A nanobody against ribonuclease P protein component 1

An arginine, long, positively charged and rich in hydrogen-bond donors, projects from a strand of ribonuclease P protein component 1 from a Candidatus Woesearchaeota archaeon, the target of this nanobody. All structures and binding effects described here are computed, and nothing has been measured.

The target, possibly one domain of the full protein, is: MKKGLNLVKGELIGSAVKIVKAKNRSLEGLEGRIIDETQHTFVILQNKKRRTVLKDQIMIAYFPEHRLKVEGRLLKGKPEDRMKQKVKTK

The starting nanobody is: EVKLVESGGGLVQPGGSLRLSCAASGSSKDLELIGWYRQTPGKQRDLVADIDSDGSIKYGDSVKGRFTISRDNTKNTVYLQMNSLKPEDTAVYYCYGIGPNGSNYWGQGTQVTVSS

Predicted structure:
């Protein structure tokens, strides 16, 4: 199923997200708006505070506005890099 | 709710300065976040600068030291002072806010073009 791949190719800034499963269990249940993204992190606004989350910690993220769960491995890299990584050459 | 209207965009030479304004209708001091994002054609939106409810400011790496965000609560207005402008700063600049109920608001954008 490619729905999660299509979501991560689009704009994630401004999206609501909930961390469903994480390597660090203290991150589970964290939810808010993604307000910045780097290659390795999201910054999520939760309860008026910026929270930096390492993408490597995310096992499953839920995007309620799309009603989709996405495996953390699909969230690595910035949007432009994720689009390039799909390209099958040769 | 909250409506965001940008102004102050335009054409400027490299090395020049511009000041963008974002007028917020409603109570902008209740926003959990307000700031500026920019988008070049064919790319995703990038953080330029934002202010959280505690007044803490974050800048995108490419503008740090050249751009300054500020807020005038008496006029419900957020400013972006852009100095030492470069051609790569050419973009549509959007005002963005997050309200207390978690709703987010985008302005319609103002074009900034840096060209000789």
């Amino acid at each position: 199923m490619k729905k999660g791949l299509n979501l991560v190719k689009g704009e994630l800034i401004g999206s609501a997200v909930k961390i469903v499963k994480a390597k660090n269990r203290s991150l589970e249940g964290l939810e808010g708006r993604i307000i910045d993204e780097t290659q390795h992190t999201f910054v999520i606004l939760q309860n008026k505070k910026r929270r930096t989350v390492l993408k490597d910690q995310i096992m499953i993220a839920y995007f309620p506005e799309h009603r989709l769960k996405v495996e953390g491995r699909l969230l690595k890299g910035k949007p432009e890099d994720r689009m390039k990584q799909k390209v099958k050459t040769k | 709710e909250v409506k965001l209207v940008e102004s102050g965009g335009g054409l400027v030479q490299p090395g020049g300065s511009l000041r963008l304004s974002c007028a917020a209708s409603g109570s902008s001091k209740d926003l959990e976040l307000i700031g500026w994002y920019r988008q070049t054609p064919g790319k995703q939106r990038d953080l330029v600068a934002d202010i959280d409810s505690d007044g803490s400011i974050k800048y995108g790496d490419s503008v740090k030291g050249r751009f300054t965000i500020s807020r005038d609560n008496t006029k419900n207005t957020v400013y972006l002072q852009m100095n030492s402008l470069k051609p790569e700063d050419t973009a549509v600049y959007y005002c963005y806010g997050i309200g207390p109920n978690g709703s987010n608001y985008w302005g319609q954008g103002t074009q900034v073009t840096v060209s000789s």

Numbering runs sequentially along each chain, not by an antibody scheme. That arginine is target Arg50, and it faces the binder's CDR2. CDR1 meets target Ile35, Leu45 and Lys48, CDR3 lies along target Arg33, and the framework reaches target Glu11, Ile13, Ile35, Asp36 and Pro79. Each round makes a replacement in the binder and is compared with the template, the best design up to that point.

The first round is Tyr96→Arg, at the base of CDR3, where the tyrosine grazes target Gly14 and Arg33. The variant is predicted to bind far worse and is dropped. It has no reliable placement on the target, so its contacts are unknown. A positive charge beside target Arg33 could be unwelcome, but losing the tyrosine may be enough.

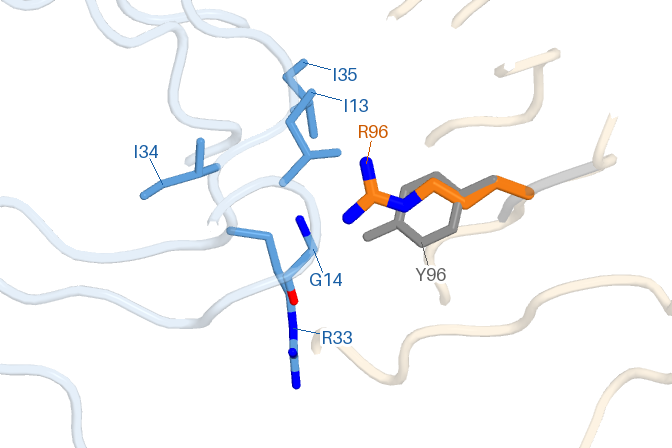
Tyr96→Arg overlaid on the template's pose near target Gly14, Arg33 and Ile35, with the old side chain gray, the new one orange and target residues blue. Dashes in these pictures mark polar contacts in a single prediction; some don't hold up in repeat predictions, and the text doesn't count them.

Asp52→Glu lengthens a CDR2 acid that rests against target Arg50 and forms a salt bridge with it. This is predicted to be very damaging, and the aspartate stays. The variant cannot be positioned with confidence. Since the charge is unchanged, the extra methylene probably upsets the local fit.

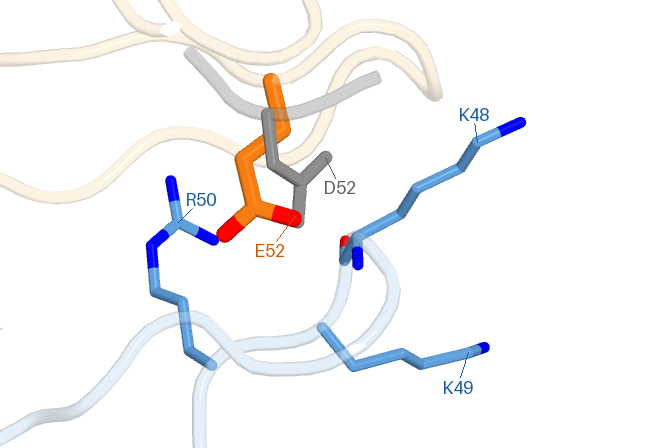
Asp52→Glu overlaid on the template's pose, with target Lys48, Lys49 and Arg50.

In CDR3, Gly102→Ala adds a methyl group to a residue whose backbone hydrogen-bonds to target Arg33. The modelled interface improves, and this design becomes the template. Alanine keeps the bond and adds no contact, so the gain may come from a less flexible loop.

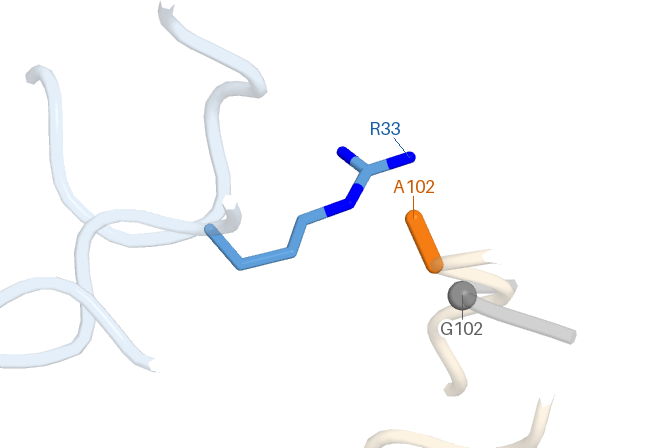
Gly102→Ala beside target Arg33.

Ser53→Asp puts an acid in CDR2, where the serine only brushes target Lys48. It is predicted to weaken binding and is not kept. The aspartate does form a salt bridge with the lysine, but binder Leu33 loses contact with target Ile35. The short acid may reach its partner at the expense of nearby hydrophobic packing.

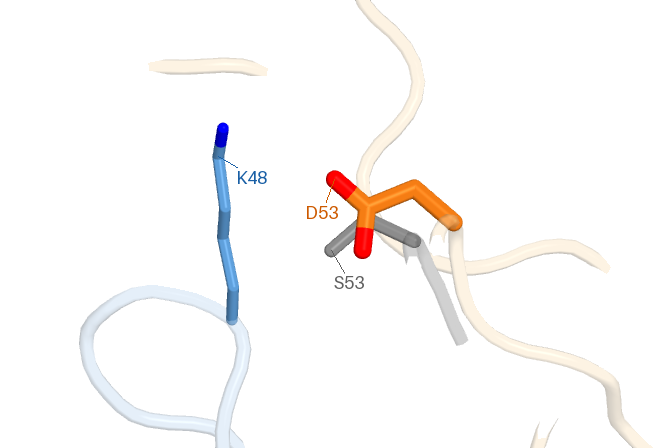
Ser53→Asp beside target Lys48.

Ser56→Asp replaces a CDR2 serine that hydrogen-bonds to target Arg50 through both backbone and side chain. The change is predicted to be tolerated, without benefit, so the template stands. Only the backbone bond remains, which suggests that the hydroxyl's bond is dispensable.

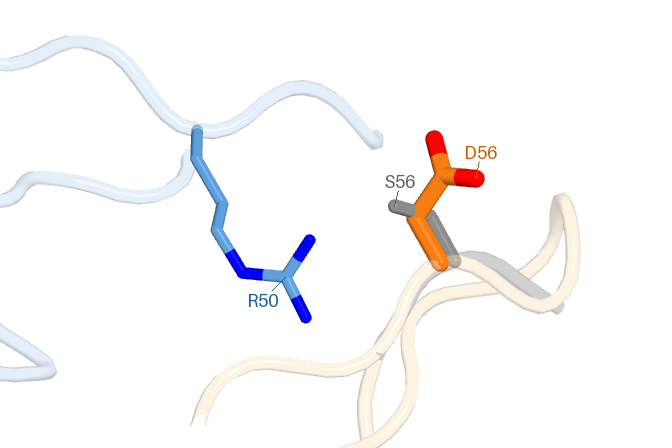
Ser56→Asp beside target Arg50.

Tyr96→Asp exchanges the ring, which in this template lies against target Gly14, for a small acid. Binding is predicted to be much worse, and the replacement is discarded. Again no dependable binding position emerges. With both charges faring badly, loss of the tyrosine is a likelier cause than repulsion from target Arg33.

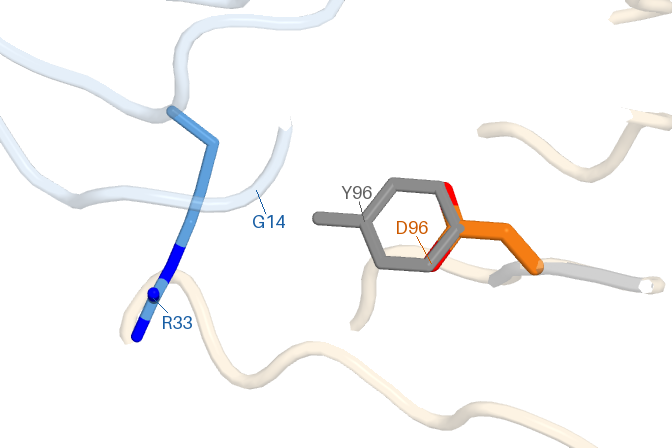
Tyr96→Asp overlaid on the template's pose, with target Gly14 and Arg33.

Ser56→Arg brings a positive charge to the serine's place, where backbone and hydroxyl both bond to target Arg50. It is predicted to be harmless but no improvement, and serine stays. The backbone bond persists. As opposite charges give the same result, this position seems to contribute mainly through its main chain.

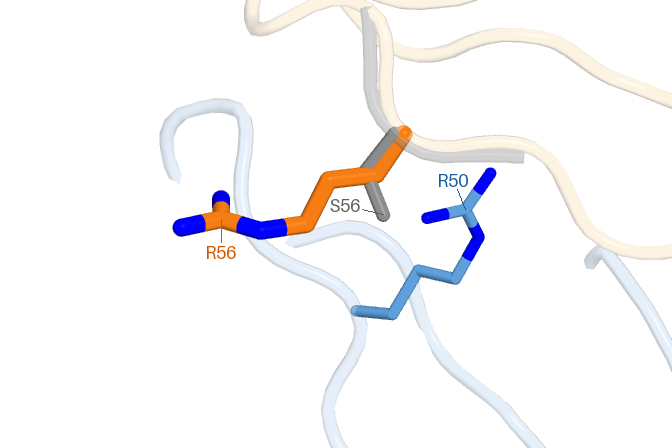
Ser56→Arg beside target Arg50.

Ser56→Trp swaps the same serine, with its bonds to target Arg50, for a large aromatic residue. This variant is predicted to bind worse and is set aside. The backbone bond survives, but over in CDR3, binder Asn104 loses its hydrogen bond to target Arg33. Rigid bulk may shift the binder in a way that a flexible arginine does not.

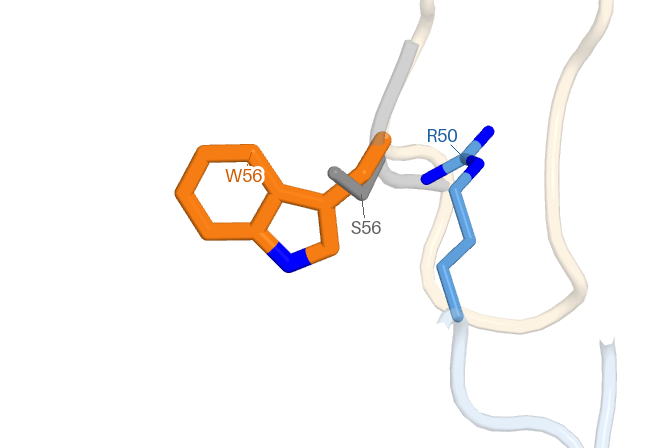
Ser56→Trp beside target Arg50.

Tyr96→Phe removes only the hydroxyl from the ring that touches target Gly14. The modelled interface deteriorates sharply, and the tyrosine is retained. Phenylalanine still meets Gly14, but binder Asn104 trades its hydrogen bond with target Arg33 for one to the Gly14 backbone. The hydroxyl may help organize this corner, although its own contacts do not show how.

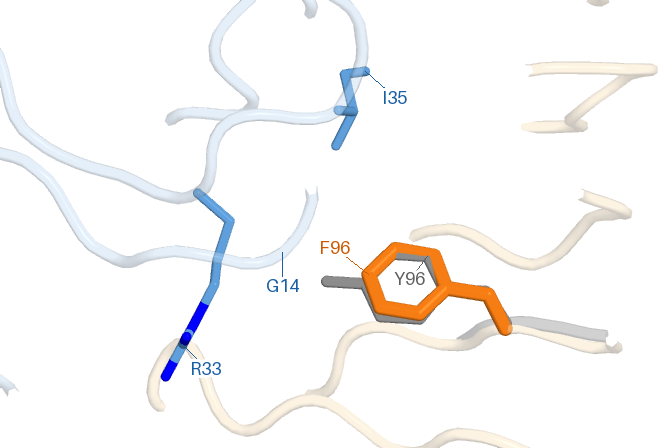
Tyr96→Phe with target Gly14, Arg33 and Ile35.

Ala102→Gln extends the CDR3 residue whose backbone bonds to target Arg33. The replacement is predicted to strengthen binding and enters the template. Glutamine preserves that bond and also settles against target Gly32. A glycine leaves its strand uncovered, and the longer side chain plausibly fills space there that alanine cannot reach.

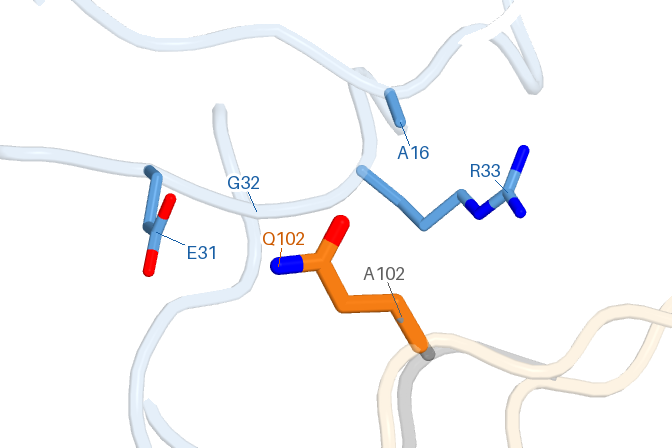
Ala102→Gln with target Ala16, Glu31, Gly32 and Arg33.

Asn104→Pro alters a CDR3 residue that lies along target Arg33 and hydrogen-bonds to it. It is predicted to be highly harmful and goes no further. Proline still touches the arginine but loses the bond, and binder Trp106 parts from target Ile13. Binder Gln102 makes additional contact with Arg33, apparently too little to offset the missing amide and a possibly distorted loop.

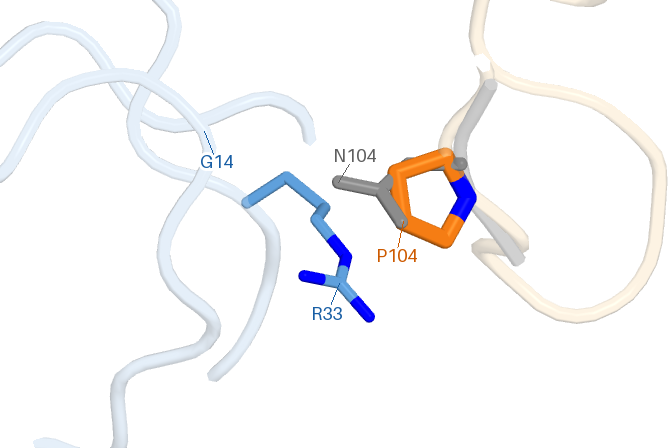
Asn104→Pro with target Gly14 and Arg33.

In CDR1, Leu33→Gln puts a polar side chain where the leucine nestles against target Ile35 and Leu45. The variant is predicted to bind far worse, so leucine remains. No trustworthy complex is obtained. An amide on this hydrophobic patch would probably give up water without finding hydrogen-bond partners.

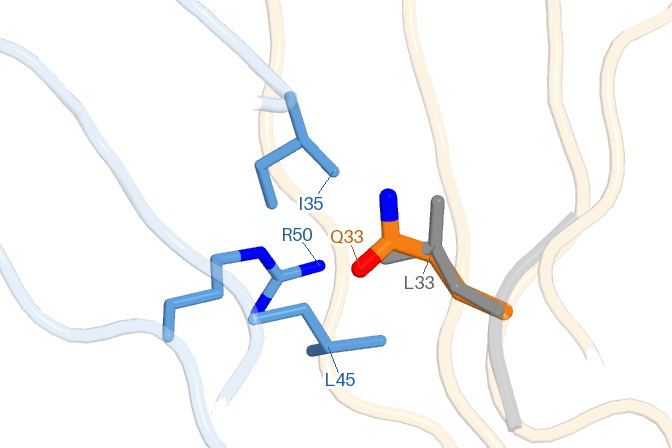
Leu33→Gln overlaid on the template's pose, with target Ile35, Leu45 and Arg50.

Glu32→Asn shortens and neutralizes the neighbouring CDR1 residue, which leans on target Lys48. The modelled interface deteriorates, and the template is unchanged. Asparagine still touches the lysine, while binder Ser56 loses its side-chain bond to target Arg50. That bond looks dispensable in other rounds, so weaker attraction to this basic edge is a more plausible cause.

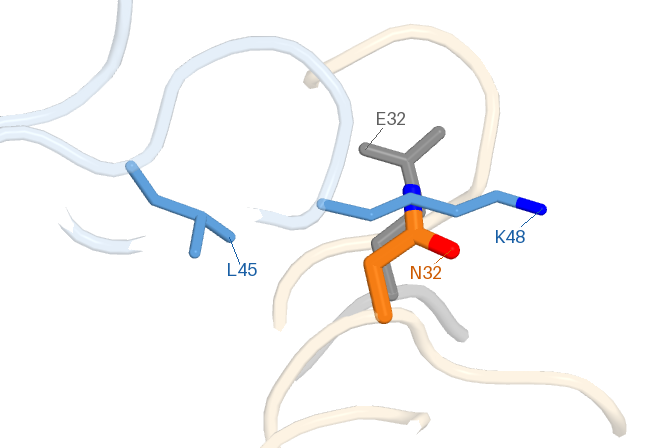
Glu32→Asn with target Leu45 and Lys48.

Asp50→Val removes a CDR2 acid that engages target Arg50 through a salt bridge and a backbone hydrogen bond. This is predicted to weaken binding and is not adopted. Valine makes no lasting contact with the target, and binder Ser56 loses its bonds to Arg50 as well, although binder Lys58 now touches target Asp36. The aspartate appears to hold the arginine where the rest of CDR2 can meet it.

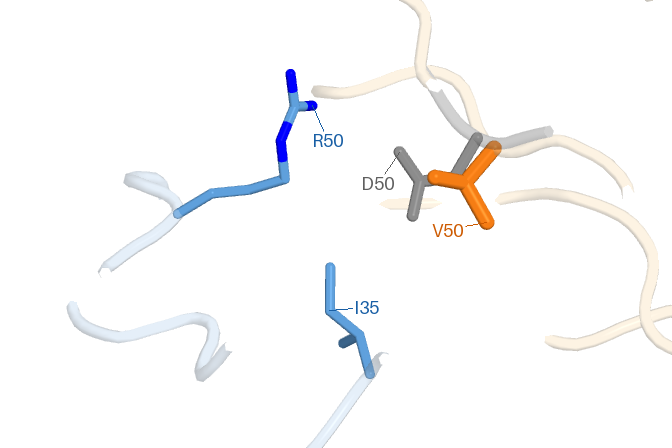
Asp50→Val with target Ile35 and Arg50.

Ser53→Glu places a longer acid at the serine that lightly touches target Lys48. Predicted binding is about the same, and the template keeps serine. Glutamate lies against the lysine and forms a salt bridge, without the loss of packing seen with aspartate. Its reach may avoid strain, while the ion pair perhaps only repays the cost of displacing water.

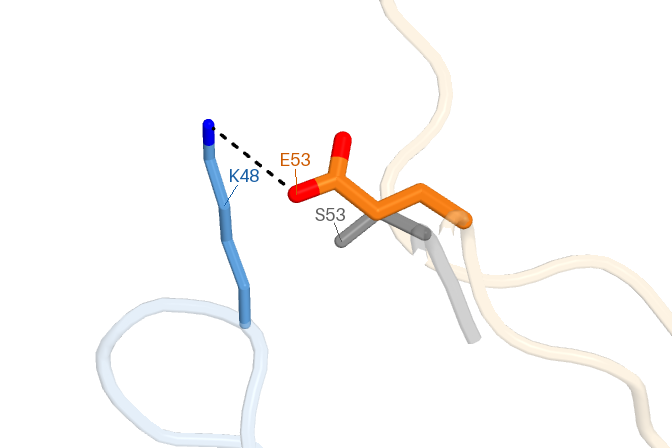
Ser53→Glu beside target Lys48.

Asn104→Arg replaces the amide that touches and hydrogen-bonds to target Arg33. The change is predicted to be severely damaging and is rejected. The new arginine contacts target Gly14 and bonds to its backbone, but it also sits close to the like charge of Arg33, and binder Leu33 loses target Ile35. Repulsion may add to the problem it shares with proline, the missing bond to Arg33.

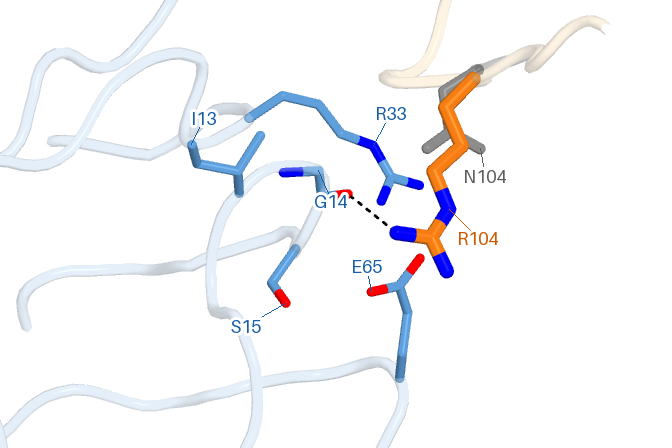
Asn104→Arg with target Ile13, Gly14, Ser15, Arg33 and Glu65.

Asp50→Gln substitutes a neutral amide for the acid that holds target Arg50 by salt bridge and backbone bond. It is predicted to bind much worse and is not carried forward. Glutamine does hydrogen-bond to the arginine, and binder Tyr96 moves closer to target Gly14, but the Ser56 side chain and Lys58 of the binder both lose contact with Arg50. A neutral bond seems a poor substitute for the salt bridge, though the contacts do not explain why glutamine fares worse than valine.

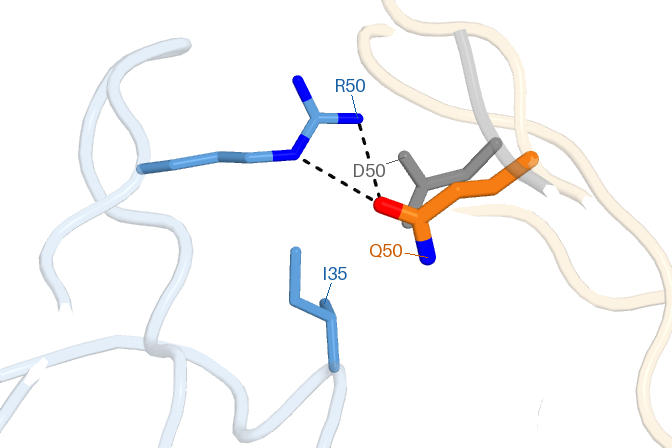
Asp50→Gln with target Ile35 and Arg50.

Tyr96→Gly strips away the side chain that skims target Gly14 and Arg33. The replacement is predicted to be very harmful, and tyrosine stays. Glycine has no steady contact with the target, binder Tyr37 no longer rests on target Ile35, and binder Asn104 loses its bond to Arg33. The tyrosine probably supports its neighbours more than it grips the target.

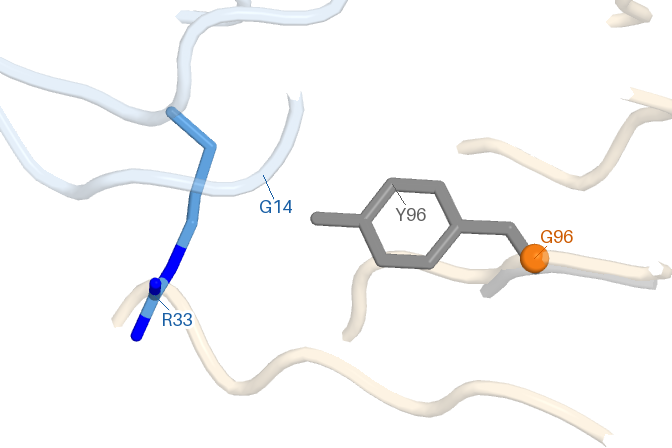
Tyr96→Gly with target Gly14 and Arg33.

The best design overall differs from the start only by Gly102→Gln, reached through alanine. It is predicted to bind far better than the starting nanobody, with moderate confidence in the modelled interface.

Its sequence is: EVKLVESGGGLVQPGGSLRLSCAASGSSKDLELIGWYRQTPGKQRDLVADIDSDGSIKYGDSVKGRFTISRDNTKNTVYLQMNSLKPEDTAVYYCYGIGPNQSNYWGQGTQVTVSS

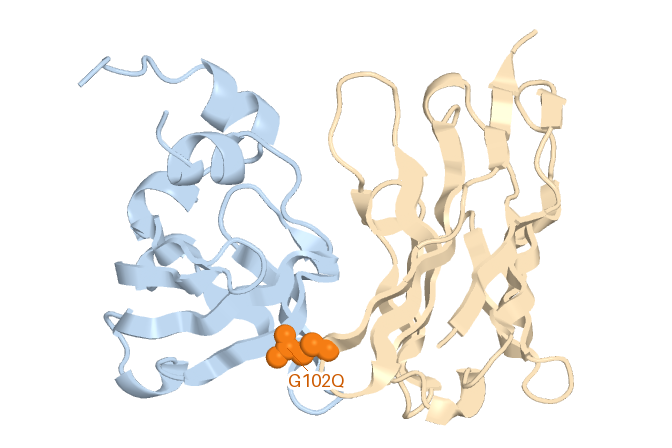
The final complex, with the target pale blue, the binder pale orange and the changed side chain, Gln102, as orange spheres.

Against this target, the predictions favor short acids around target Arg50. Binder Asp50 appears to need its charge and Asp52 its exact length. Binder position 56 accepts serine, aspartate or arginine, but bulky tryptophan is best avoided. Near target Lys48, the predictions prefer glutamate to asparagine at binder position 32, while an added salt bridge from position 53 is neutral at best.

Target Ile35 and Leu45 call for hydrophobic cover, supplied by binder Leu33 with help from Tyr37 and Ile98. The framework also sets Tyr37 and Trp106 against target Ile13, Arg45 against target Glu11 and Asp46 against target Lys78. Of these binder residues, only Leu33 is tested, and a polar replacement is strongly disfavored.

Along target Gly32 and Arg33, the predictions favor neutral amides in CDR3: Gln102 to cover the glycine while keeping its backbone bond, and Asn104, rather than proline or arginine, to hydrogen-bond to Arg33. Binder position 96 is best left as tyrosine, hydroxyl included, however slight its direct contact looks. Above all, the predictions argue against buying a new polar contact at the cost of the packing on target Ile35 or the bonds that hold target Arg33 and Arg50.